The target is the preprotein translocase subunit SecB from Bacteroidota.

Target sequence: MQKAAFSIINYQFDKVSIDLNNHNSKDLSLSFDTSGIYFNENQNFELRFVVKVAQNTDENPFAEISCKGTFKFENIDSFDNIPEFFYRNSIAILFPYVRAYLSLVTTQANVPGIILPTLNLSNLESELKKNTTQI

Starting minibinder: KLTIHLPKFDENSGNAFDYLLQLESIIRQAYEEYKDDEDVDEEIKESLGYLLDEISAVVDYFEYFGGSESEVRFYLQDYRQEFRNLLRAAEASQ

The two are predicted to dock like this:
């Protein structure tokens, strides 16, 4: 019996923005956003994971990165058949790359390195399911 | 005082998934030990729970698909560092 399965086939950081004019010594706030696109043509799923770092929630971020993870499904044939565990597990697969990249880019910008905290997967899983479309 | 030792990871051993499983077990043990301990900072307990969720999801993925040594080692090193950071934070709060 073949079960529905998925694997990561690519990831790419396609946006990085650092604006030191928006950085000072105040407390930093982090925001995370997940969204997805399911491609009916080839059964691929594109997960977008965006991290923004700001001095407060109302200001322009001093750092923003966007990661696009591409996953391929096996043994499914429609959006409705995406297994529930995919949303949680795809975020967990992608997040360590996001954590490492943010640390790298902030350190190379010669600011104190930003260390992403551990991630509340339940919140992001729900957001990903809500913000996923198909084409 | 935290007495949990991080597993030794030999870069040349070729058994990164076995070490990932071992690390998950150690993180789970730490979480179970501290979740009801009133002397442990609530932020640390919460962070351990989140870390356990992260590594468990990745273990499930590699258990199903397998993975190359280099792929699994990346996650192992990442979670090992995050757990070490939590242990240091717990020691600093004493």
């Amino acid at each position: 019996m073949q079960k529905a399965a998925f694997s990561i086939i690519n990831y790419q950081f396609d946006k990085v923005s650092i604006d030191l004019n928006n950085h000072n010594s105040k407390d930093l706030s982090l925001s995370f956003d997940t969204s997805g696109i399911y491609f009916n043509e080839n059964q691929n799923f594109e997960l977008r994971f965006v991290v923004k770092v700001a001095q407060n929630t109302d200001e322009n971020p001093f750092a923003e990165i966007s990661c696009k993870g591409t996953f391929k499904f096996e043994n499914i044939d429609s959006f409705d058949n995406i297994p529930e565990f995919f949303y949680r597990n795809s975020i967990a697969i992608l997040f360590p790359y996001v954590r490492a990249y943010l640390s790298l880019v902030t350190t190379q910008a010669n600011v104190p390195g930003i260390i992403l905290p551990t991630l509340n997967l339940s919140n992001l899983e729900s957001e990903l399911k809500k913000n996923t479309t198909q084409i | 005082k935290l007495t949990i030792h991080l597993p030794k990871f030999d870069e040349n051993s070729g058994n990164a998934f076995d070490y990932l499983l071992q690390l998950e077990s150690i993180i789970r043990q730490a979480y179970e030990e501290y979740k009801d301990d009133e002397d442990v900072d609530e932020e640390i307990k919460e962070s351990l729970g989140y870390l356990l969720d992260e590594i468990s999801a990745v273990v499930d993925y590699f258990e199903y698909f397998g993975g190359s040594e280099s792929e699994v080692r990346f996650y192992l090193q990442d979670y090992r560092q995050e757990f070490r950071n939590l242990l240091r934070a717990a020691e600093a709060s004493q």

Nothing here is measured in a lab: all structures and binding effects are computational predictions.

## Design 1: Val58, Tyr75 and Tyr79

The binder's Val58, on helix 2, touches the target's Ala92. On helix 3, Tyr75 hydrogen-bonds to the backbone of the target's Ile93 and lies against Ile93, Pro96 and Tyr97, while Tyr79 touches Pro96. Does binding rise after p.Val58Leu + p.Tyr75Phe + p.Tyr79Phe?

Prediction: No, it falls sharply.

Leu58 adds contact with Ile93, but Phe79 drifts off the target. Phe75 keeps its neighbors yet has no hydroxyl for the hydrogen bond. That loss may matter, though three simultaneous swaps leave the cause open.

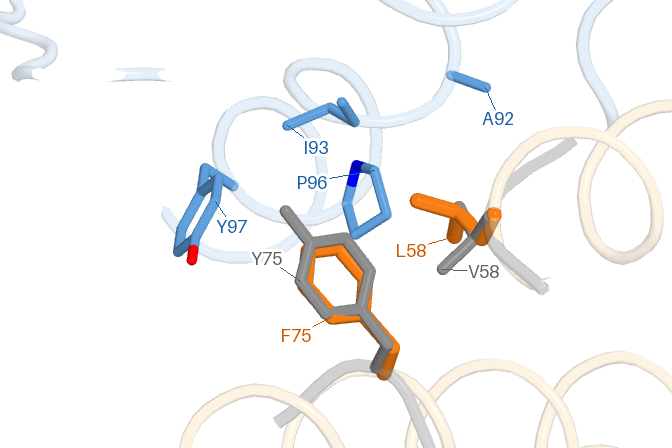
The swaps p.Tyr75Phe and p.Val58Leu beside the target's Ala92, Ile93, Pro96 and Tyr97, with old side chains gray, new ones orange and target residues blue. In every panel, a dashed line is a polar contact in that particular model; the description keeps to bonds found in a majority of the models.

## Design 2: Tyr50, Asp53 and Tyr79

On binder helix 2, Tyr50 lies along the target's Thr118–Asn120 loop, hydrogen-bonding to Asn120, and Asp53 forms a salt bridge with the target's Arg88. Tyr79 touches Pro96. Should p.Tyr50Trp + p.Asp53Asn + p.Tyr79Phe keep, gain or lose binding?

Prediction: It is likely to keep about the same binding.

Trp50 shifts to the target's Leu121, uncharged Asn53 still touches Arg88, and Phe79 stays on Pro96. The lost hydrogen bond and salt bridge seem dispensable, unless the swaps offset one another.

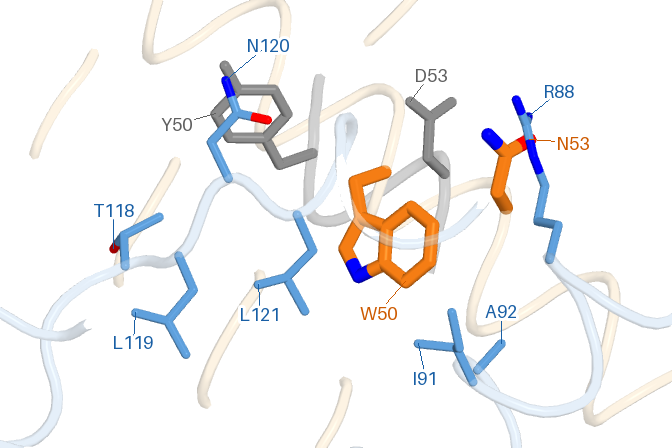
The swaps p.Tyr50Trp and p.Asp53Asn with the target's Arg88, Thr118, Leu119, Asn120 and Leu121.

## Design 3: Tyr61

The binder's Tyr61, on helix 2, touches the target's Phe6, Ser7 and Ile93 and hydrogen-bonds to the backbone of Ile8. What happens to binding if we go with p.Tyr61Ile?

Prediction: It gets much weaker.

Ile61 keeps Phe6 and Ile93 and picks up Asn89, but loses Ser7 and the hydrogen bond. A short, branched side chain probably cannot span the target's strand and helix as tyrosine does.

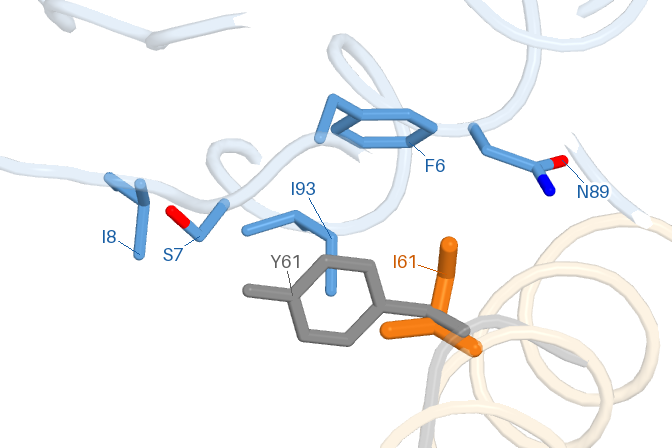
The swap p.Tyr61Ile with the target's Phe6, Ser7, Ile8, Asn89 and Ile93.

## Design 4: Glu82

The binder's Glu82, on helix 3, forms a salt bridge with the target's Arg99. Should we expect p.Glu82Met to leave binding intact, or change it?

Prediction: Change it, for the better.

Met82 rests against Arg99 without a salt bridge. The binder's Glu54 and Asp78 already pair with that arginine, so another acid may add less than a flexible, nonpolar chain does. The swap carries forward into the best design so far.

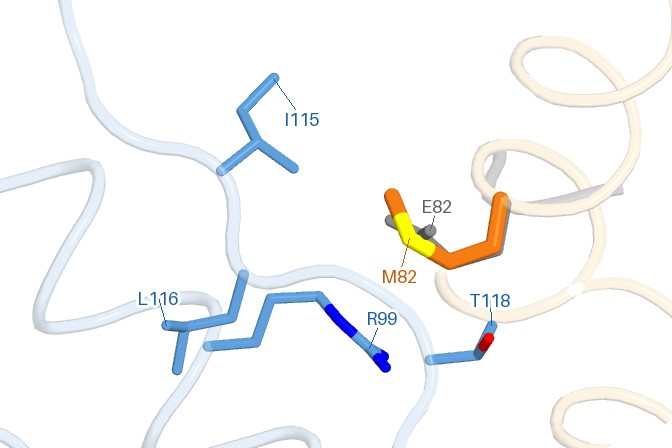
The swap p.Glu82Met with the target's Arg99, Ile115, Leu116 and Thr118.

## Design 5: Tyr61 alongside Met82

With Met82 in place, the binder's Tyr61 touches the target's Phe6 and Ile93. Does binding rise after p.Tyr61Ile in this setting?

Prediction: No, it falls steeply again.

Ile61 meets Phe6, Asn89 and Ile93, as before. Tyrosine shows no steady hydrogen bond to lose this time, which suggests that the ring's size and shape matter in themselves.

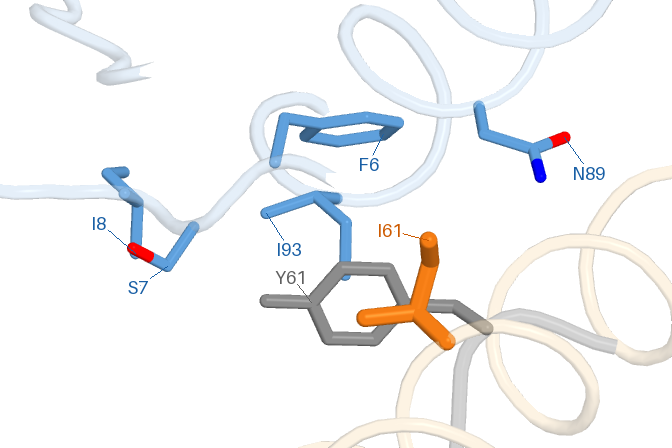
The swap p.Tyr61Ile in the Met82 binder, with the target's Phe6, Ser7, Ile8, Asn89 and Ile93.

## Design 6: Leu51

The binder's Leu51, on helix 2, leans on the target's Thr118. Is p.Leu51Gln expected to keep, gain or lose binding?

Prediction: It is likely to keep it.

Gln51 touches Thr118 too. Threonine is partly polar, so it plausibly accepts either neighbor. The best design so far retains leucine.

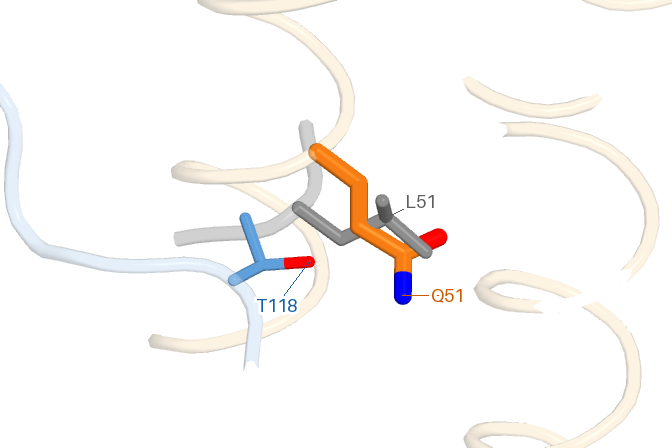
The swap p.Leu51Gln beside the target's Thr118.

## Design 7: Tyr64, Phe65 and Tyr75

At the end of binder helix 2, Tyr64 touches the target's Lys3 and Ala5, and Phe65 touches Ala5 and Phe6. Tyr75 contacts Pro96 and hydrogen-bonds to the Ile93 backbone. What happens to binding with p.Tyr64Gly + p.Phe65Thr + p.Tyr75His?

Prediction: Nothing really; it's roughly unchanged.

Gly64 and Thr65 only graze the target, so the rings they replace appear to contribute little. His75 lies against Pro96 and Tyr97 and preserves the bond to Ile93, probably because it too offers a ring with a hydrogen-bond donor.

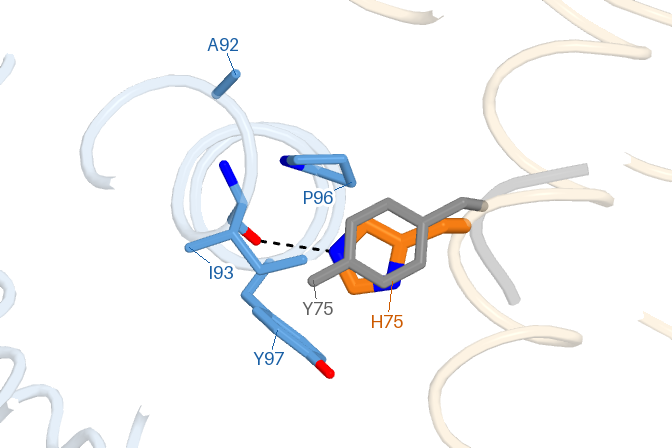
The swap p.Tyr75His with the target's Ala92, Ile93, Pro96 and Tyr97.

## Design 8: Tyr64

The binder's Tyr64 rests on the target's Lys3 and Ala5. Should p.Tyr64Gly on its own leave binding intact, or change it?

Prediction: Leave it essentially intact.

Gly64 makes no lasting contact. That a whole side chain can go suggests this edge of the interface carries little weight.

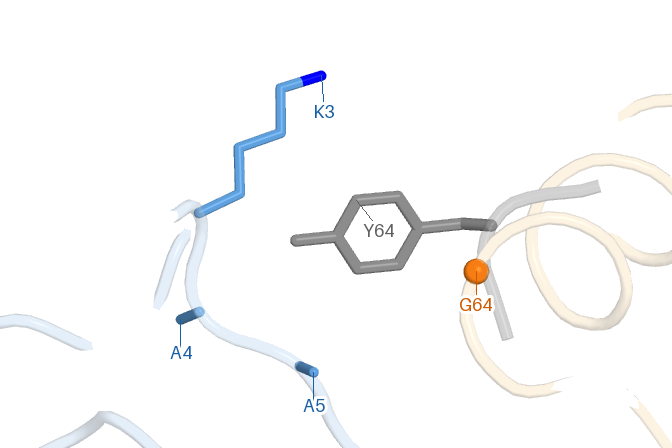
The swap p.Tyr64Gly with the target's Lys3, Ala4 and Ala5.

## Design 9: Tyr50, Glu54 and Asp78

The binder's Tyr50 lies along the target's Thr118–Asn120 loop. Glu54, on helix 2, touches Phe95, Thr118 and Leu121, pairs with Arg99 and hydrogen-bonds to the Leu119 backbone. Asp78, on helix 3, touches Pro96 and also pairs with Arg99. Does binding rise after p.Tyr50Val + p.Glu54Asp + p.Asp78Asn?

Prediction: No, it falls a long way.

Val50 and Asp54 engage the target's Arg88 instead of the loop, and Asn78 offers Arg99 only a neutral hydrogen bond. Losing the charge pairing around Arg99 is a plausible cause, though no swap is isolated.

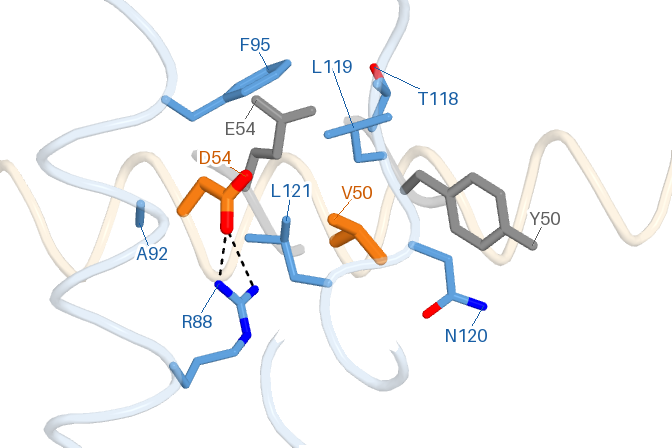
The swaps p.Glu54Asp and p.Tyr50Val with the target's Arg88, Ala92, Phe95 and Thr118 through Leu121.

## Design 10: Glu54, Tyr61 and Phe74

The binder's Glu54 links the target's Arg99 and Leu119 backbone, Tyr61 touches Phe6 and Ile93, and Phe74, on helix 3, covers Pro96 and Tyr97. Will p.Glu54Phe + p.Tyr61His + p.Phe74Met keep, gain or lose binding?

Prediction: It is likely to lose a great deal.

Phe54 finds nonpolar company in the target's Ala92, Phe95, Leu119 and Leu121, but cannot make glutamate's polar bonds. His61 loses Phe6, and Met74 loses Pro96. Any of these could contribute.

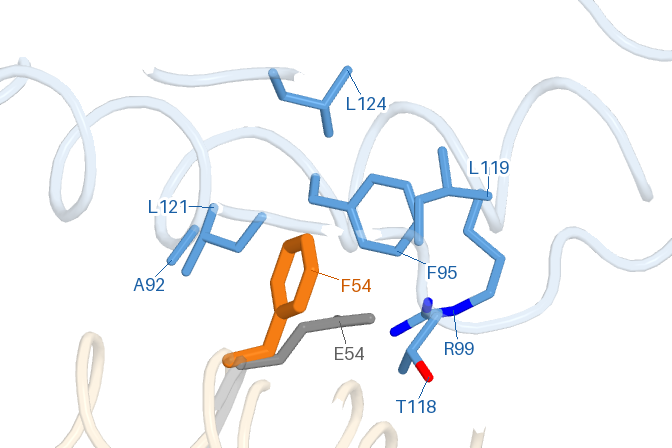
The swap p.Glu54Phe with the target's Ala92, Phe95, Arg99, Leu119 and Leu121.

## Design 11: Proline at 75

The binder's Tyr75 touches the target's Ile93 and Pro96 and donates a hydrogen bond to the Ile93 backbone. What happens to binding with p.Tyr75Pro?

Prediction: It gets weaker.

Pro75 reaches only Pro96. Losing the hold on Ile93 probably hurts, and proline may also strain helix 3.

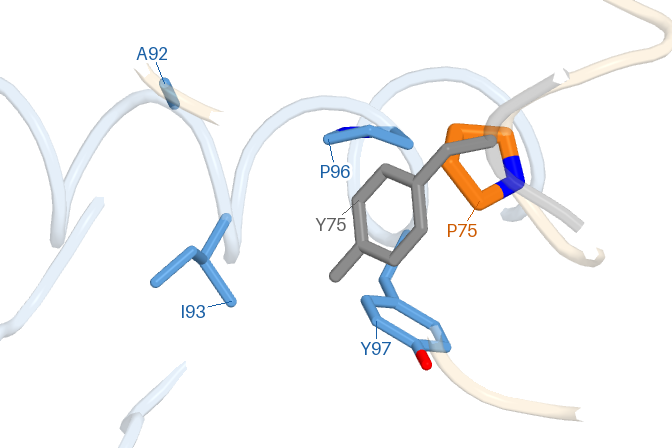
The swap p.Tyr75Pro with the target's Ala92, Ile93, Pro96 and Tyr97.

## Design 12: Glu54, Asp60 and Asp78

The binder's Glu54 and Asp78 both pair with the target's Arg99, while Asp60, on helix 2, just brushes Asn89. Should p.Glu54Asp + p.Asp60Glu + p.Asp78Gly leave binding intact, or change it?

Prediction: Change it, much for the worse.

Glu60 gains a salt bridge to the target's Arg88 and a hydrogen bond to Asn89. But the shorter Asp54 hardly reaches the target, and Gly78 lets go. The new bonds apparently cannot make up for those lost around Arg99.

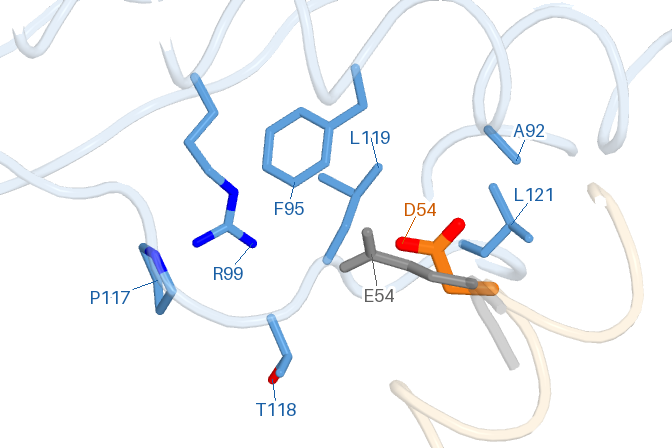
The swap p.Glu54Asp with the target's Ala92, Phe95, Arg99, Leu119 and Leu121.

## Design 13: Leucine at 75

The binder's Tyr75 sits against the target's Pro96 and bonds to the Ile93 backbone. Does binding rise after p.Tyr75Leu?

Prediction: No, it falls sharply.

Leu75 touches only Pro96. Leucine suits a helix, so the likelier problem is its shorter reach and lack of a donor. The contacts don't explain why it fares worse than proline.

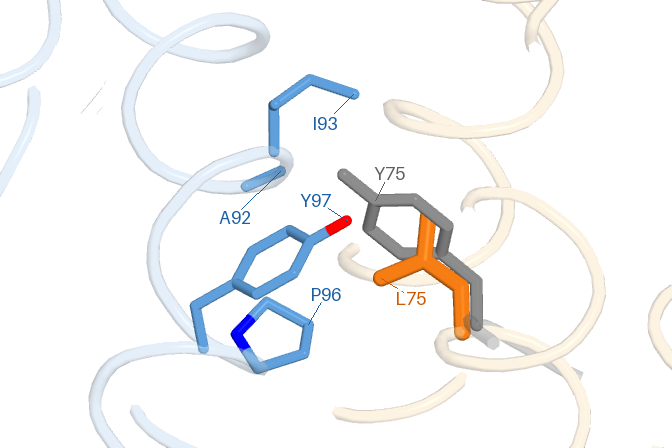
The swap p.Tyr75Leu with the target's Ala92, Ile93, Pro96 and Tyr97.

## Design 14: Asp53

In the best design so far, the binder's Asp53 only skims the target's Arg88 and Leu121. Is p.Asp53Tyr expected to keep, gain or lose binding?

Prediction: It is likely to keep it, with little change.

Tyr53 lies against the target's Arg88, Leu121 and Glu125, hydrogen-bonding to Glu125 and, through a backbone interaction, to Arg88. These additions bring no clear benefit, perhaps because water competes for the same polar groups.

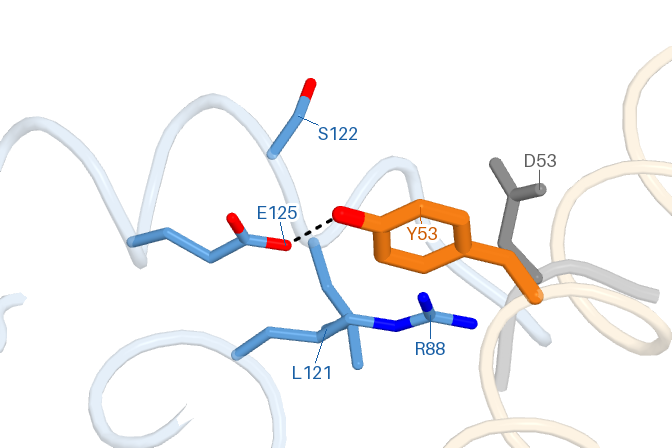
The swap p.Asp53Tyr with the target's Arg88, Leu121, Ser122 and Glu125.

## Design 15: Isoleucine at 75

The binder's Tyr75 spans the target's Ile93 and Pro96, its hydroxyl bonded to the Ile93 backbone. What happens to binding if we go with p.Tyr75Ile?

Prediction: It gets far weaker.

Ile75 holds only Pro96. The binder's Val58 and Phe62 now touch Ile93, but nonpolar contact seems a poor substitute for a hydrogen-bonding ring.

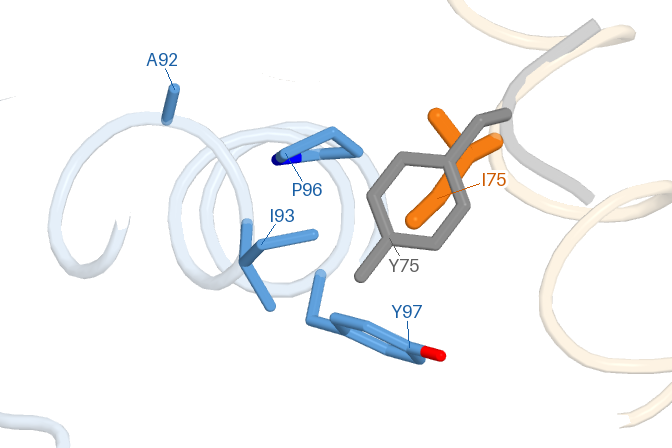
The swap p.Tyr75Ile with the target's Ala92, Ile93, Pro96 and Tyr97.

## Design 16: Tyr50, Gln81 and Asn85

The binder's Tyr50 lies along the target's Thr118–Asn120 loop, while Gln81 and Asn85, on helix 3, make no consistent contact. Should we expect p.Tyr50Asn + p.Gln81Phe + p.Asn85Arg to leave binding intact, or change it?

Prediction: Change it, for the better.

Asn50 hydrogen-bonds to the backbone of the target's Leu119, and Phe81 and Arg85 both reach the target's Ile115. An aromatic ring and arginine's long carbon chain could suit that nonpolar spot, though no single swap can take the credit. All three join Met82 in the best design so far.

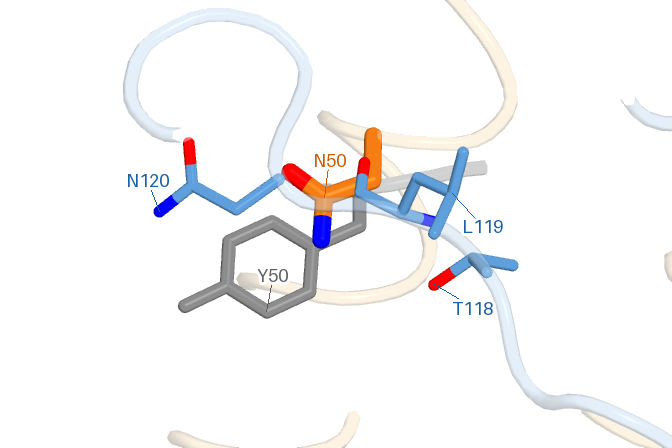
The swap p.Tyr50Asn with the target's Thr118, Leu119 and Asn120.

## Design 17: Isoleucine at 64

The binder's Tyr64 now touches just the target's Ala5. Does binding rise after p.Tyr64Ile?

Prediction: No, it stays flat.

Ile64 has no stable contact with the target. As with glycine, this points to a peripheral position, and the swap is not carried forward.

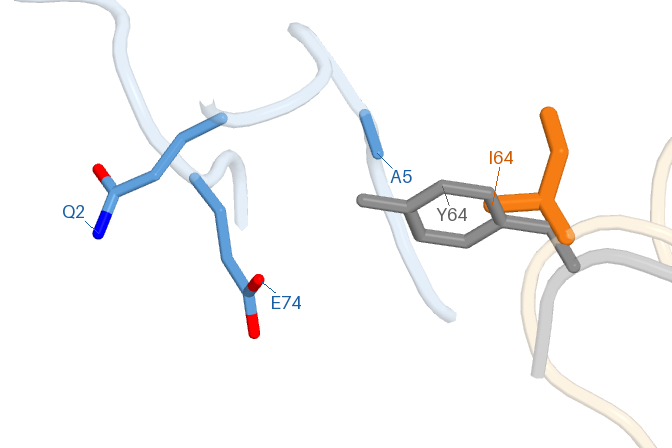
The swap p.Tyr64Ile with the target's Gln2, Ala5 and Glu74.

## What SecB wants from a binder

The best overall is design 16, carrying p.Tyr50Asn + p.Gln81Phe + p.Glu82Met + p.Asn85Arg. It is predicted to bind far better than the starting binder, with a confidently modelled interface.

Final sequence: KLTIHLPKFDENSGNAFDYLLQLESIIRQAYEEYKDDEDVDEEIKESLGNLLDEISAVVDYFEYFGGSESEVRFYLQDYRFMFRRLLRAAEASQ

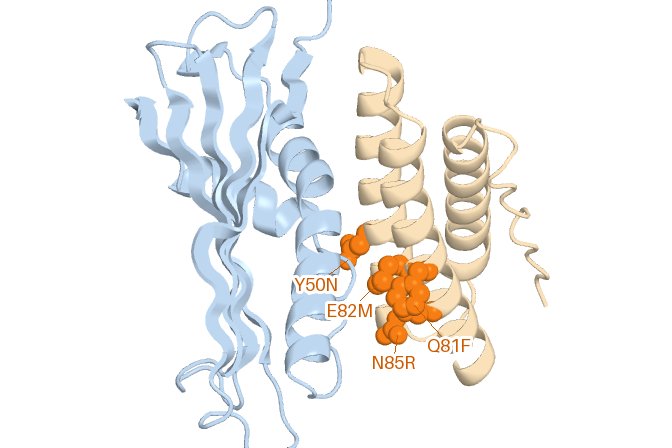
The final complex, with the target pale blue, the binder pale orange and side chains that differ from the start as orange spheres.

The predictions favor two tyrosine anchors on the binder. Tyr61 bridges the target's Phe6 and Ile93, while position 75 suits a ring that can donate a hydrogen bond to the Ile93 backbone. Histidine appears tolerated at 75, although it is tested only alongside other swaps.

Around the target's Arg99, the predictions favor keeping the binder's Glu54 and Asp78, with nonpolar Met82 beside them. The evidence for those acids comes from combined swaps, as does the support for Asn50 at the target's Leu119 backbone and for Phe81 and Arg85 over its Ile115. Binder positions 51, 53 and 64, and probably 65, leave more freedom.

The choices to avoid, on these predictions, are isoleucine at 61, leucine, isoleucine or proline at 75, and combinations that take away Glu54's reach or charge.